Engineer: The surface to be covered on the bacterial small ribosomal subunit protein bS6 is mostly beta strand, with aromatic and aliphatic side chains lying among charged ones. The binder is a nanobody, and both chains are numbered sequentially, without an antibody scheme.

The target sequence: MKKYELMTIAKITLGEDGARALSNSIKDLISSTKGKVLNSDFWGKRKFAYEINHNQEGFYEVIDFEIEADAVATLKNQLNLQDGLVRYLISATK

The starting nanobody: DVQLVESGGGLVQPGGSLRLSCAASESISGFISMAWYRQGPGEQRELVAVILAEGLIDYADSVKGRFTISRDNAKNMVYLLMSNLRPEDTAVYYCNRKRGGPWGQGTQVTVSS

Structure prediction before any mutation:
Amino acid sequence: MKKYELMTIAKITLGEDGARALSNSIKDLISSTKGKVLNSDFWGKRKFAYEINHNQEGFYEVIDFEIEADAVATLKNQLNLQDGLVRYLISATK
Amino acid sequence: DVQLVESGGGLVQPGGSLRLSCAASESISGFISMAWYRQGPGEQRELVAVILAEGLIDYADSVKGRFTISRDNAKNMVYLLMSNLRPEDTAVYYCNRKRGGPWGQGTQVTVSS
């Protein structure tokens, strides 16, 4: 298994409870692709500056997890299907 | 776990500047988030600034416009440039990639005339 970080941005319209429910679904997706969640930092509602003229408001979370490298594509496909997930980023950590 | 060592703190006058450094024991290029926190006497630790791998940045309202977070992945360093310092900025400053720890010793910043 390789270690990764996943950042997720949930729609602001979900509210905190909805964002936490989505978070749990995402952790279940990691487990269902035979990954293991190592840590989860739920940042709550944030408005990060993306560029000078753009901001991304939403519920932010960073999840540390392990998964087989060849399963990452499957996880990405499942993440792309999640309603309420505005954006995500997966980065390999070493 | 990665080792993070804070440095660059000191005594400064109000209106002064300091640059804090956070040295990592391993590559930070794969870390999505790096952040600075601070804890004043008798207070809870609070987020000061966070920088994400894509260059997304957020600051606590109390430091916006005065503090600048940056990261140098090639040097495994995270920086906090503090300008126009105020007495209320007095605290021990910590860097971390995780909100729950583990925490290093931090670096003391004291703003006093």

Analyst: Every structure and binding outcome here is computed, and none is measured. The starting nanobody has no reliably predicted placement on bS6.

Engineer: What does p.Arg99Glu in CDR3 do?

Analyst: It ranks lower than the start, which remains the current lead. The charge flips from positive to negative, but neither version docks convincingly, so no contact explains the drop.

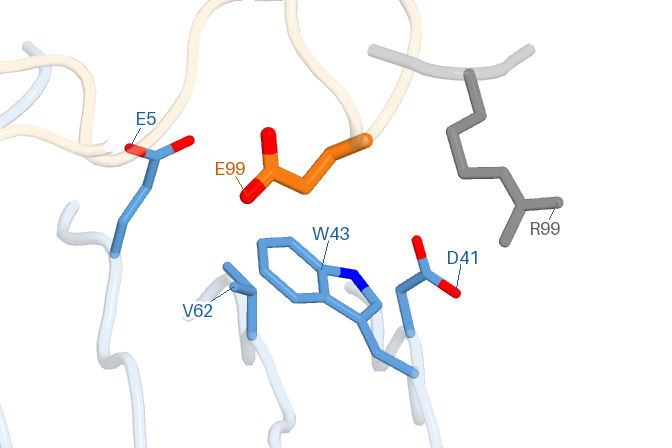
Here p.Arg99Glu appears near target Glu5, Asp41 and Trp43, with the old binder laid onto the new pose, the old side chain gray, the new one orange and target residues blue. In every panel, a dashed line is a polar contact in that particular model; the text counts only contacts that most of the models share.

Engineer: And p.Leu52Met in CDR2?

Analyst: Predicted affinity is higher, and this becomes the current lead. A credible pose emerges, with Met52 against the target's Trp43 and Phe48. Methionine's flexible, unbranched chain may fit these rings more easily than leucine does.

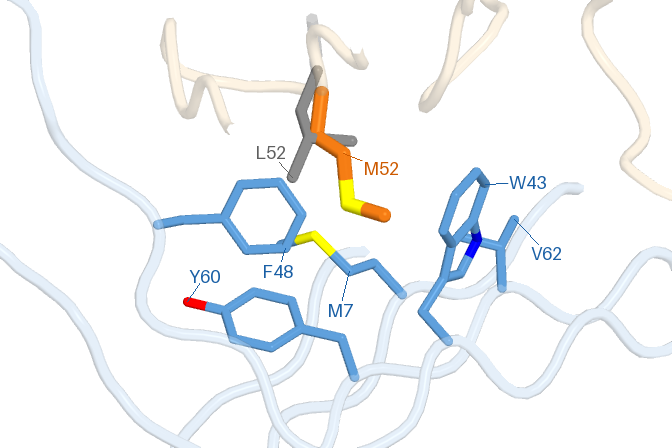
The p.Leu52Met mutation is shown with target Met7, Trp43 and Phe48.

Engineer: How about p.Phe31Ile + p.Ser33Asn in CDR1?

Analyst: That candidate ranks lower, and its pose becomes uncertain. In the current lead, Phe31 rests on target Thr93, while Ser33 grazes target Glu5, Trp43 and Val62. Losing the ring or crowding the serine's space could each be responsible.

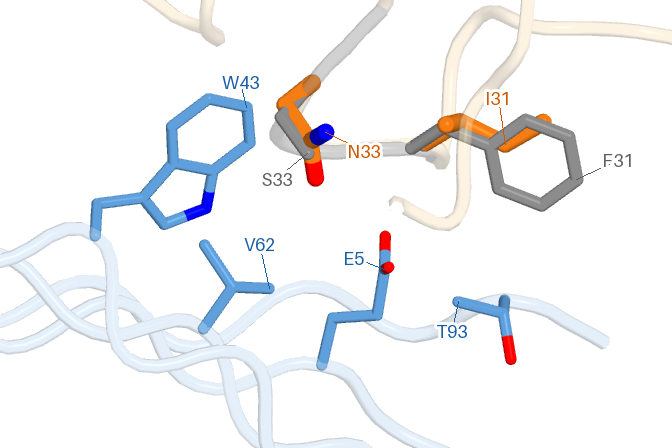
Target Glu5, Trp43, Val62 and Thr93 accompany p.Phe31Ile + p.Ser33Asn.

Engineer: What comes of p.Leu56Ser in CDR2?

Analyst: Predicted affinity is about the same, so the current lead stays. Serine keeps leucine's contacts with target Phe48 and Tyr50 but misses Met7. Binder Met52 trades target Trp43 for Met7, and binder Glu54 exchanges a salt bridge to target Arg87 for packing and a hydrogen bond with Tyr50. These shifts may cancel out.

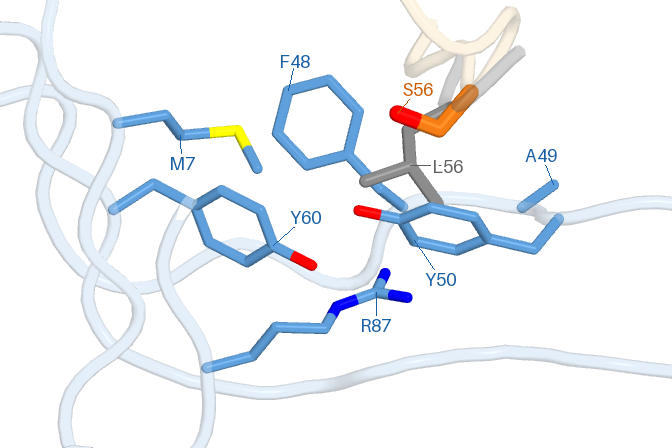
A close-up shows p.Leu56Ser with target Met7, Phe48, Tyr50 and Arg87.

Engineer: In the same loop, p.Gly55Thr + p.Ile57Thr?

Analyst: It ranks far higher and is now the current lead. Position 55 still only brushes target Ala49 and Tyr50, and Thr57 keeps isoleucine's backbone hydrogen bond to Ala49. Elsewhere, binder Ile32 gains target Leu89 and binder Met52 gains Met7, while binder Glu54 loses its bridge to Arg87. Threonine favors extended backbones and may settle the loop, but neither mutation can be credited alone.

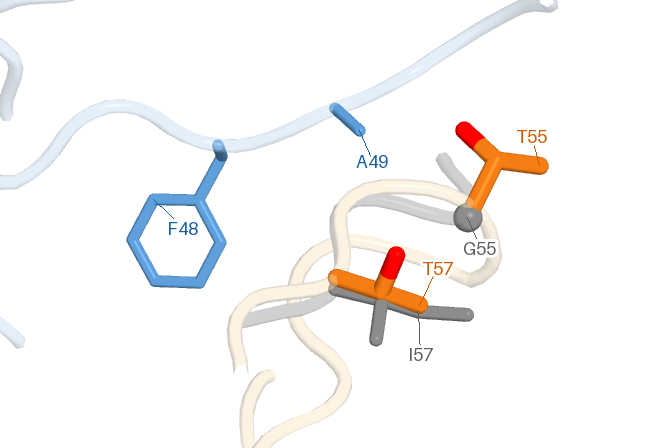
The pair p.Gly55Thr + p.Ile57Thr is drawn beside target Phe48 and Ala49.

Engineer: Where does p.Thr57Gly + p.Asp58Glu land?

Analyst: It ranks lower than the current lead. Glu58 preserves aspartate's salt bridge to target Arg46 and its contact with Phe48. Gly57, however, loses the bond to target Ala49, which passes to binder Leu56 as that residue leaves target Phe48 and Tyr50. Glycine's flexibility may let the loop slip.

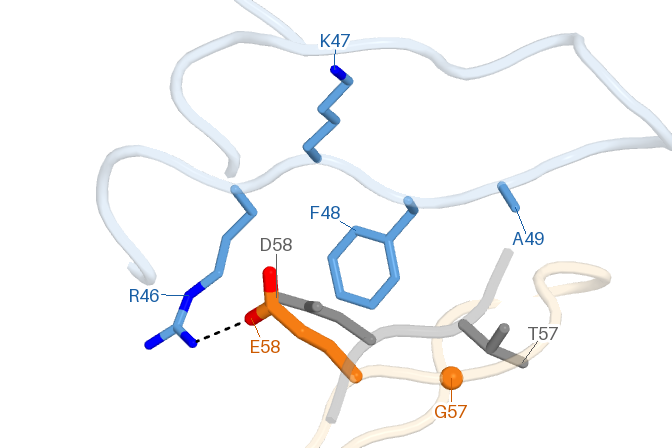
This view places p.Thr57Gly + p.Asp58Glu with target Arg46, Phe48 and Ala49.

Engineer: And p.Phe31Tyr + p.Thr57Ala?

Analyst: Predicted affinity is lower. Tyr31 meets target Thr93 as phenylalanine does, but Ala57 gives up the bond to target Ala49. Binder Arg99 also loses a hydrogen bond to target Phe42, and a new salt bridge from binder Glu26 to target Lys94 does not compensate. Position 57 looks the likelier cause.

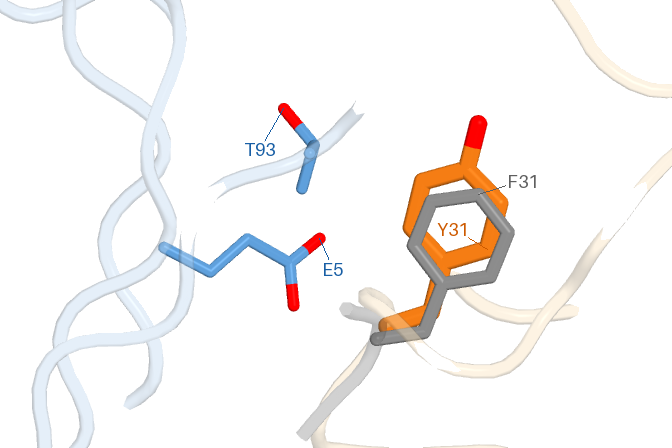
The p.Phe31Tyr mutation is pictured with target Glu5 and Thr93.

Engineer: What about p.Ile32Phe + p.Met52Leu?

Analyst: The pair ranks lower. Phe32 retains isoleucine's backbone bond to target Glu5 and its contacts around Met7, Val62 and Leu89, adding Ile90. Leu52 loses target Trp43 and Val62. That fits the earlier preference for methionine, though the bulkier Phe32 may contribute.

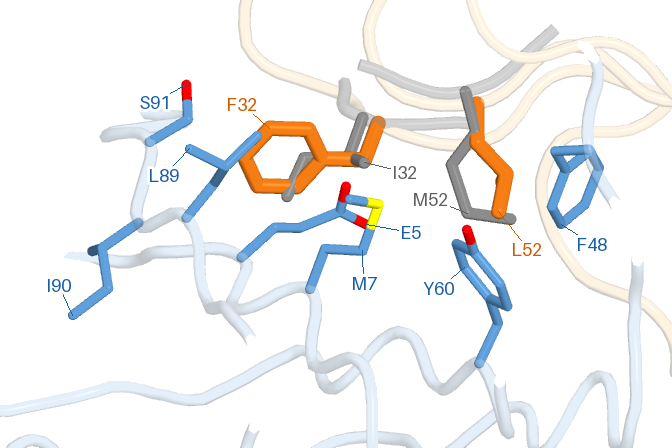
Target Glu5, Met7, Phe48, Leu89 and Ile90 frame p.Ile32Phe + p.Met52Leu.

Engineer: Suppose the combination is p.Ile32Phe + p.Arg99Glu?

Analyst: Predicted affinity is far lower, with no dependable pose. In the current lead, Arg99 lies against target Asp41 and Trp43 and hydrogen-bonds to Asp41 and the Phe42 backbone. Glutamate might be repelled by Asp41. Phe32 allows a pose in the previous candidate, which points toward Glu99 without isolating it.

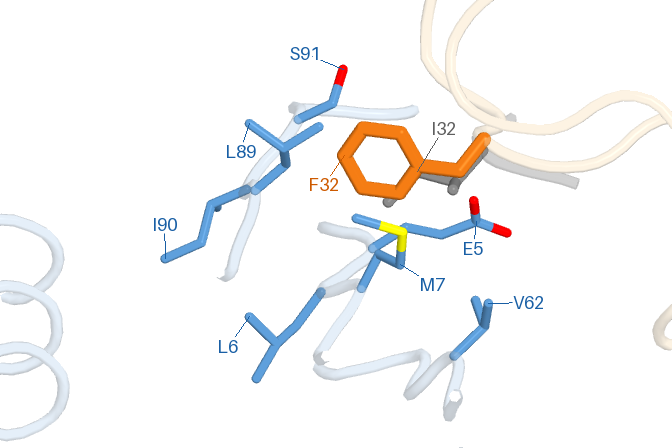
Here p.Ile32Phe is seen among target Glu5, Met7, Val62 and Leu89.

Engineer: How does p.Phe31Tyr + p.Ile32Leu fare?

Analyst: Its rank is essentially unchanged, and it is not carried forward. Tyr31 keeps target Thr93, and Leu32 keeps isoleucine's contacts except target Val62. Similar side chains seem tolerated here, which strengthens the suspicion that Ala57 causes the earlier drop.

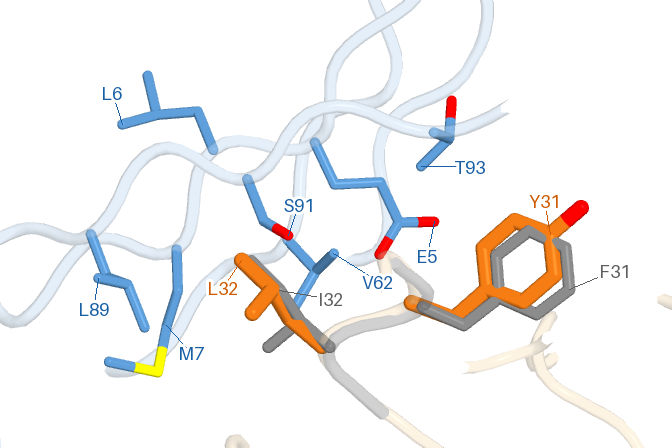
The pair p.Phe31Tyr + p.Ile32Leu is shown with target Met7, Val62, Leu89 and Thr93.

Engineer: And p.Gly30Asn alone, in CDR1?

Analyst: It ranks lower. Asn30 keeps glycine's backbone bond to target Ser91 and adds contact with Ala92 and Thr93, so the contacts don't explain the loss. A larger polar group may be awkward to accommodate there.

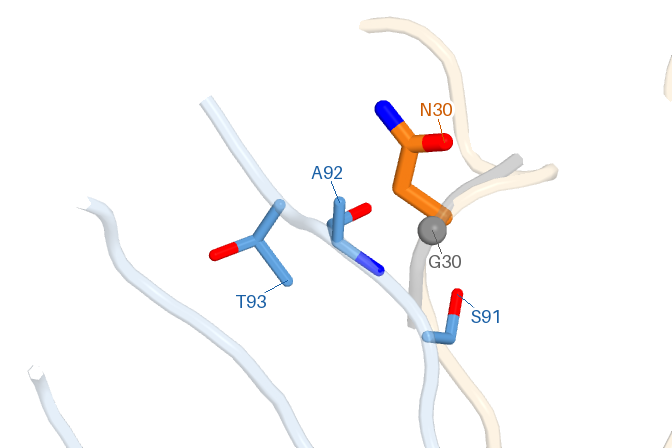
Target Ser91, Ala92 and Thr93 are drawn around p.Gly30Asn.

Engineer: What happens with p.Gly30Ala + p.Arg99Gln?

Analyst: Predicted affinity holds roughly level, leaving the current lead in place. Ala30 keeps the bond to target Ser91 and touches Thr93. Gln99 preserves arginine's contacts, adds a hydrogen bond to target Asp41 and removes a positive charge near target Arg46. Position 99 apparently needs no charge, although opposing effects could be hidden.

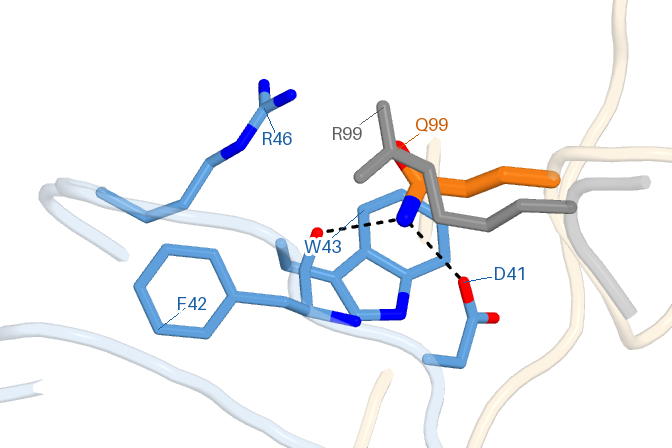
The p.Arg99Gln mutation appears with target Asp41, Phe42, Trp43 and Arg46.

Engineer: How about p.Ser33Ala + p.Lys98Tyr, in CDR1 and CDR3?

Analyst: This candidate ranks far lower and cannot be placed with confidence. Both original residues make only glancing contact, Ser33 around target Trp43 and Lys98 with target Asp41 and Asp64. Lysine's charge may suit that acidic patch, or serine may support its loop, but the contacts don't settle it.

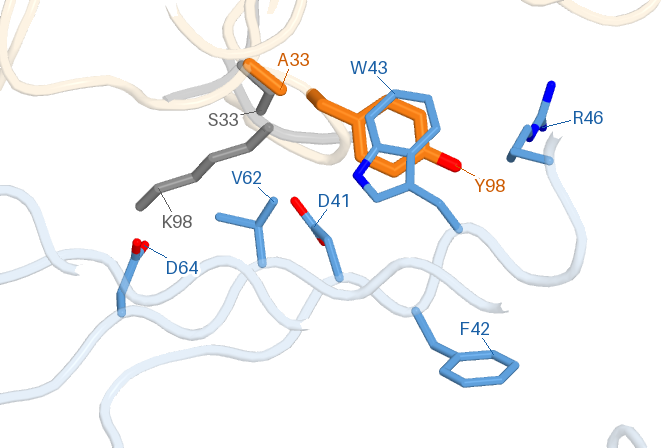
With the variant laid onto the earlier design's pose, p.Ser33Ala + p.Lys98Tyr is shown near target Asp41, Trp43 and Asp64.

Engineer: And p.Thr55Trp + p.Thr57Gly?

Analyst: Predicted affinity comes out lower. Trp55 lies against target Tyr50, which threonine only skims, but Gly57 again loses the bond to target Ala49. Threonine and isoleucine both keep that bond, so I infer that beta branching helps hold the backbone in position.

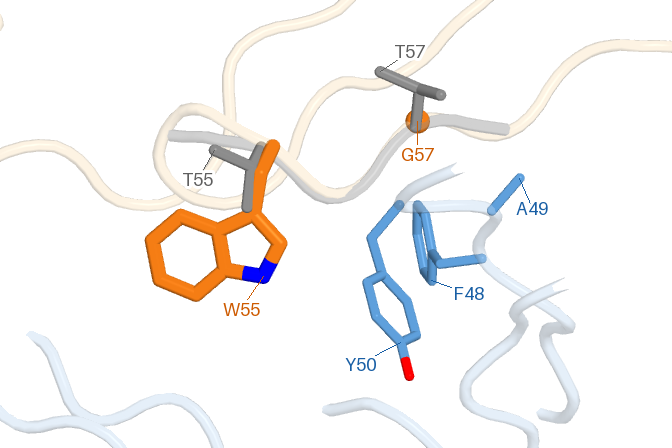
Target Phe48, Ala49 and Tyr50 sit alongside p.Thr55Trp + p.Thr57Gly.

Engineer: What is the result of p.Asp58Phe + p.Arg99Leu?

Analyst: It ranks higher and takes over as the current lead. Phe58 replaces the salt bridge to target Arg46 with packing against it, and keeps Phe48. Leu99 retains the backbone bond to target Asp41 and nestles against Asp41, Phe42 and Trp43, trading away the hydrogen bond to Phe42 and the like charge near Arg46. Binder Lys98 gains a salt bridge to target Asp64. Nonpolar side chains plausibly suit this aromatic patch, but their separate shares are unknown.

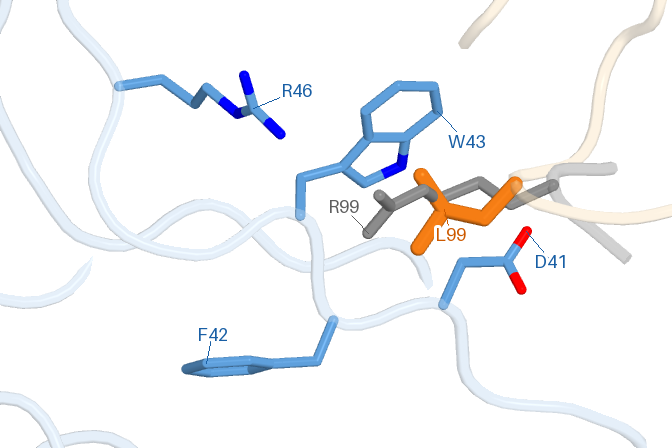
A close-up shows p.Arg99Leu with target Asp41, Phe42, Trp43 and Arg46.

Engineer: And p.Phe31Asn + p.Leu99Met?

Analyst: Predicted affinity is far lower, and no trustworthy pose remains. The mutations replace the ring on target Thr93 and the leucine on target Trp43. Position 99 has accommodated arginine, glutamine and leucine, whereas both candidates lacking an aromatic residue at 31 lose their pose. That suggests Asn31, without clearing Met99.

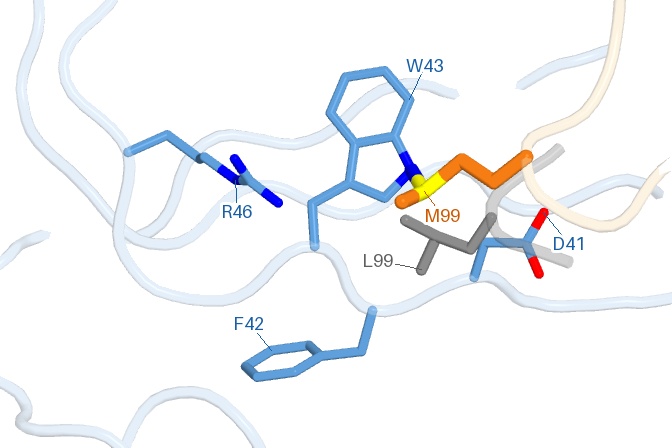
Here p.Leu99Met is drawn with target Asp41, Phe42, Trp43 and Arg46.

Engineer: Which design is best overall?

Analyst: The one carrying p.Leu52Met + p.Gly55Thr + p.Ile57Thr + p.Asp58Phe + p.Arg99Leu. It ranks far higher than the start and has a confidently predicted interface.

Its sequence: DVQLVESGGGLVQPGGSLRLSCAASESISGFISMAWYRQGPGEQRELVAVIMAETLTFYADSVKGRFTISRDNAKNMVYLLMSNLRPEDTAVYYCNRKLGGPWGQGTQVTVSS

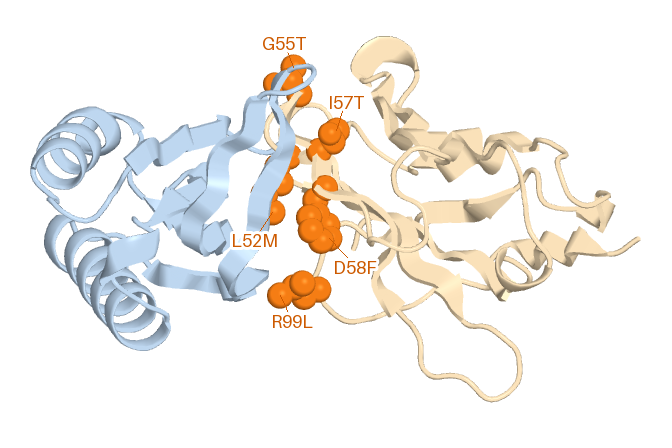
The whole final complex shows the target in pale blue and the binder in pale orange, with side chains that differ from the start as orange spheres.

Engineer: So what does bS6 want from a binder?

Analyst: The predictions favor nonpolar cover over the target's Met7, Trp43, Phe48 and Val62. Binder Met52 spans them, helped by Leu47, Val50, Ala53 and Leu56, with Phe58 and Leu99 extending the patch. In CDR1 they favor a small residue at 30, an aromatic at 31 and isoleucine or leucine at 32.

Backbone hydrogen bonds link binder positions 30, 32, 57 and 99 to target Ser91, Glu5, Ala49 and Asp41 respectively, and position 57 appears to need a beta-branched side chain. Positive charge suits the acidic patch, where binder Arg97 pairs with target Glu5 and Asp64, and binder Lys98 with Asp64.

In the binder, the predictions argue against asparagine at 30, leucine at 52 and glutamate at 99. On evidence from paired mutations only, they also disfavor glycine or alanine at 57, removing the ring at 31, and replacing Ser33 or Lys98.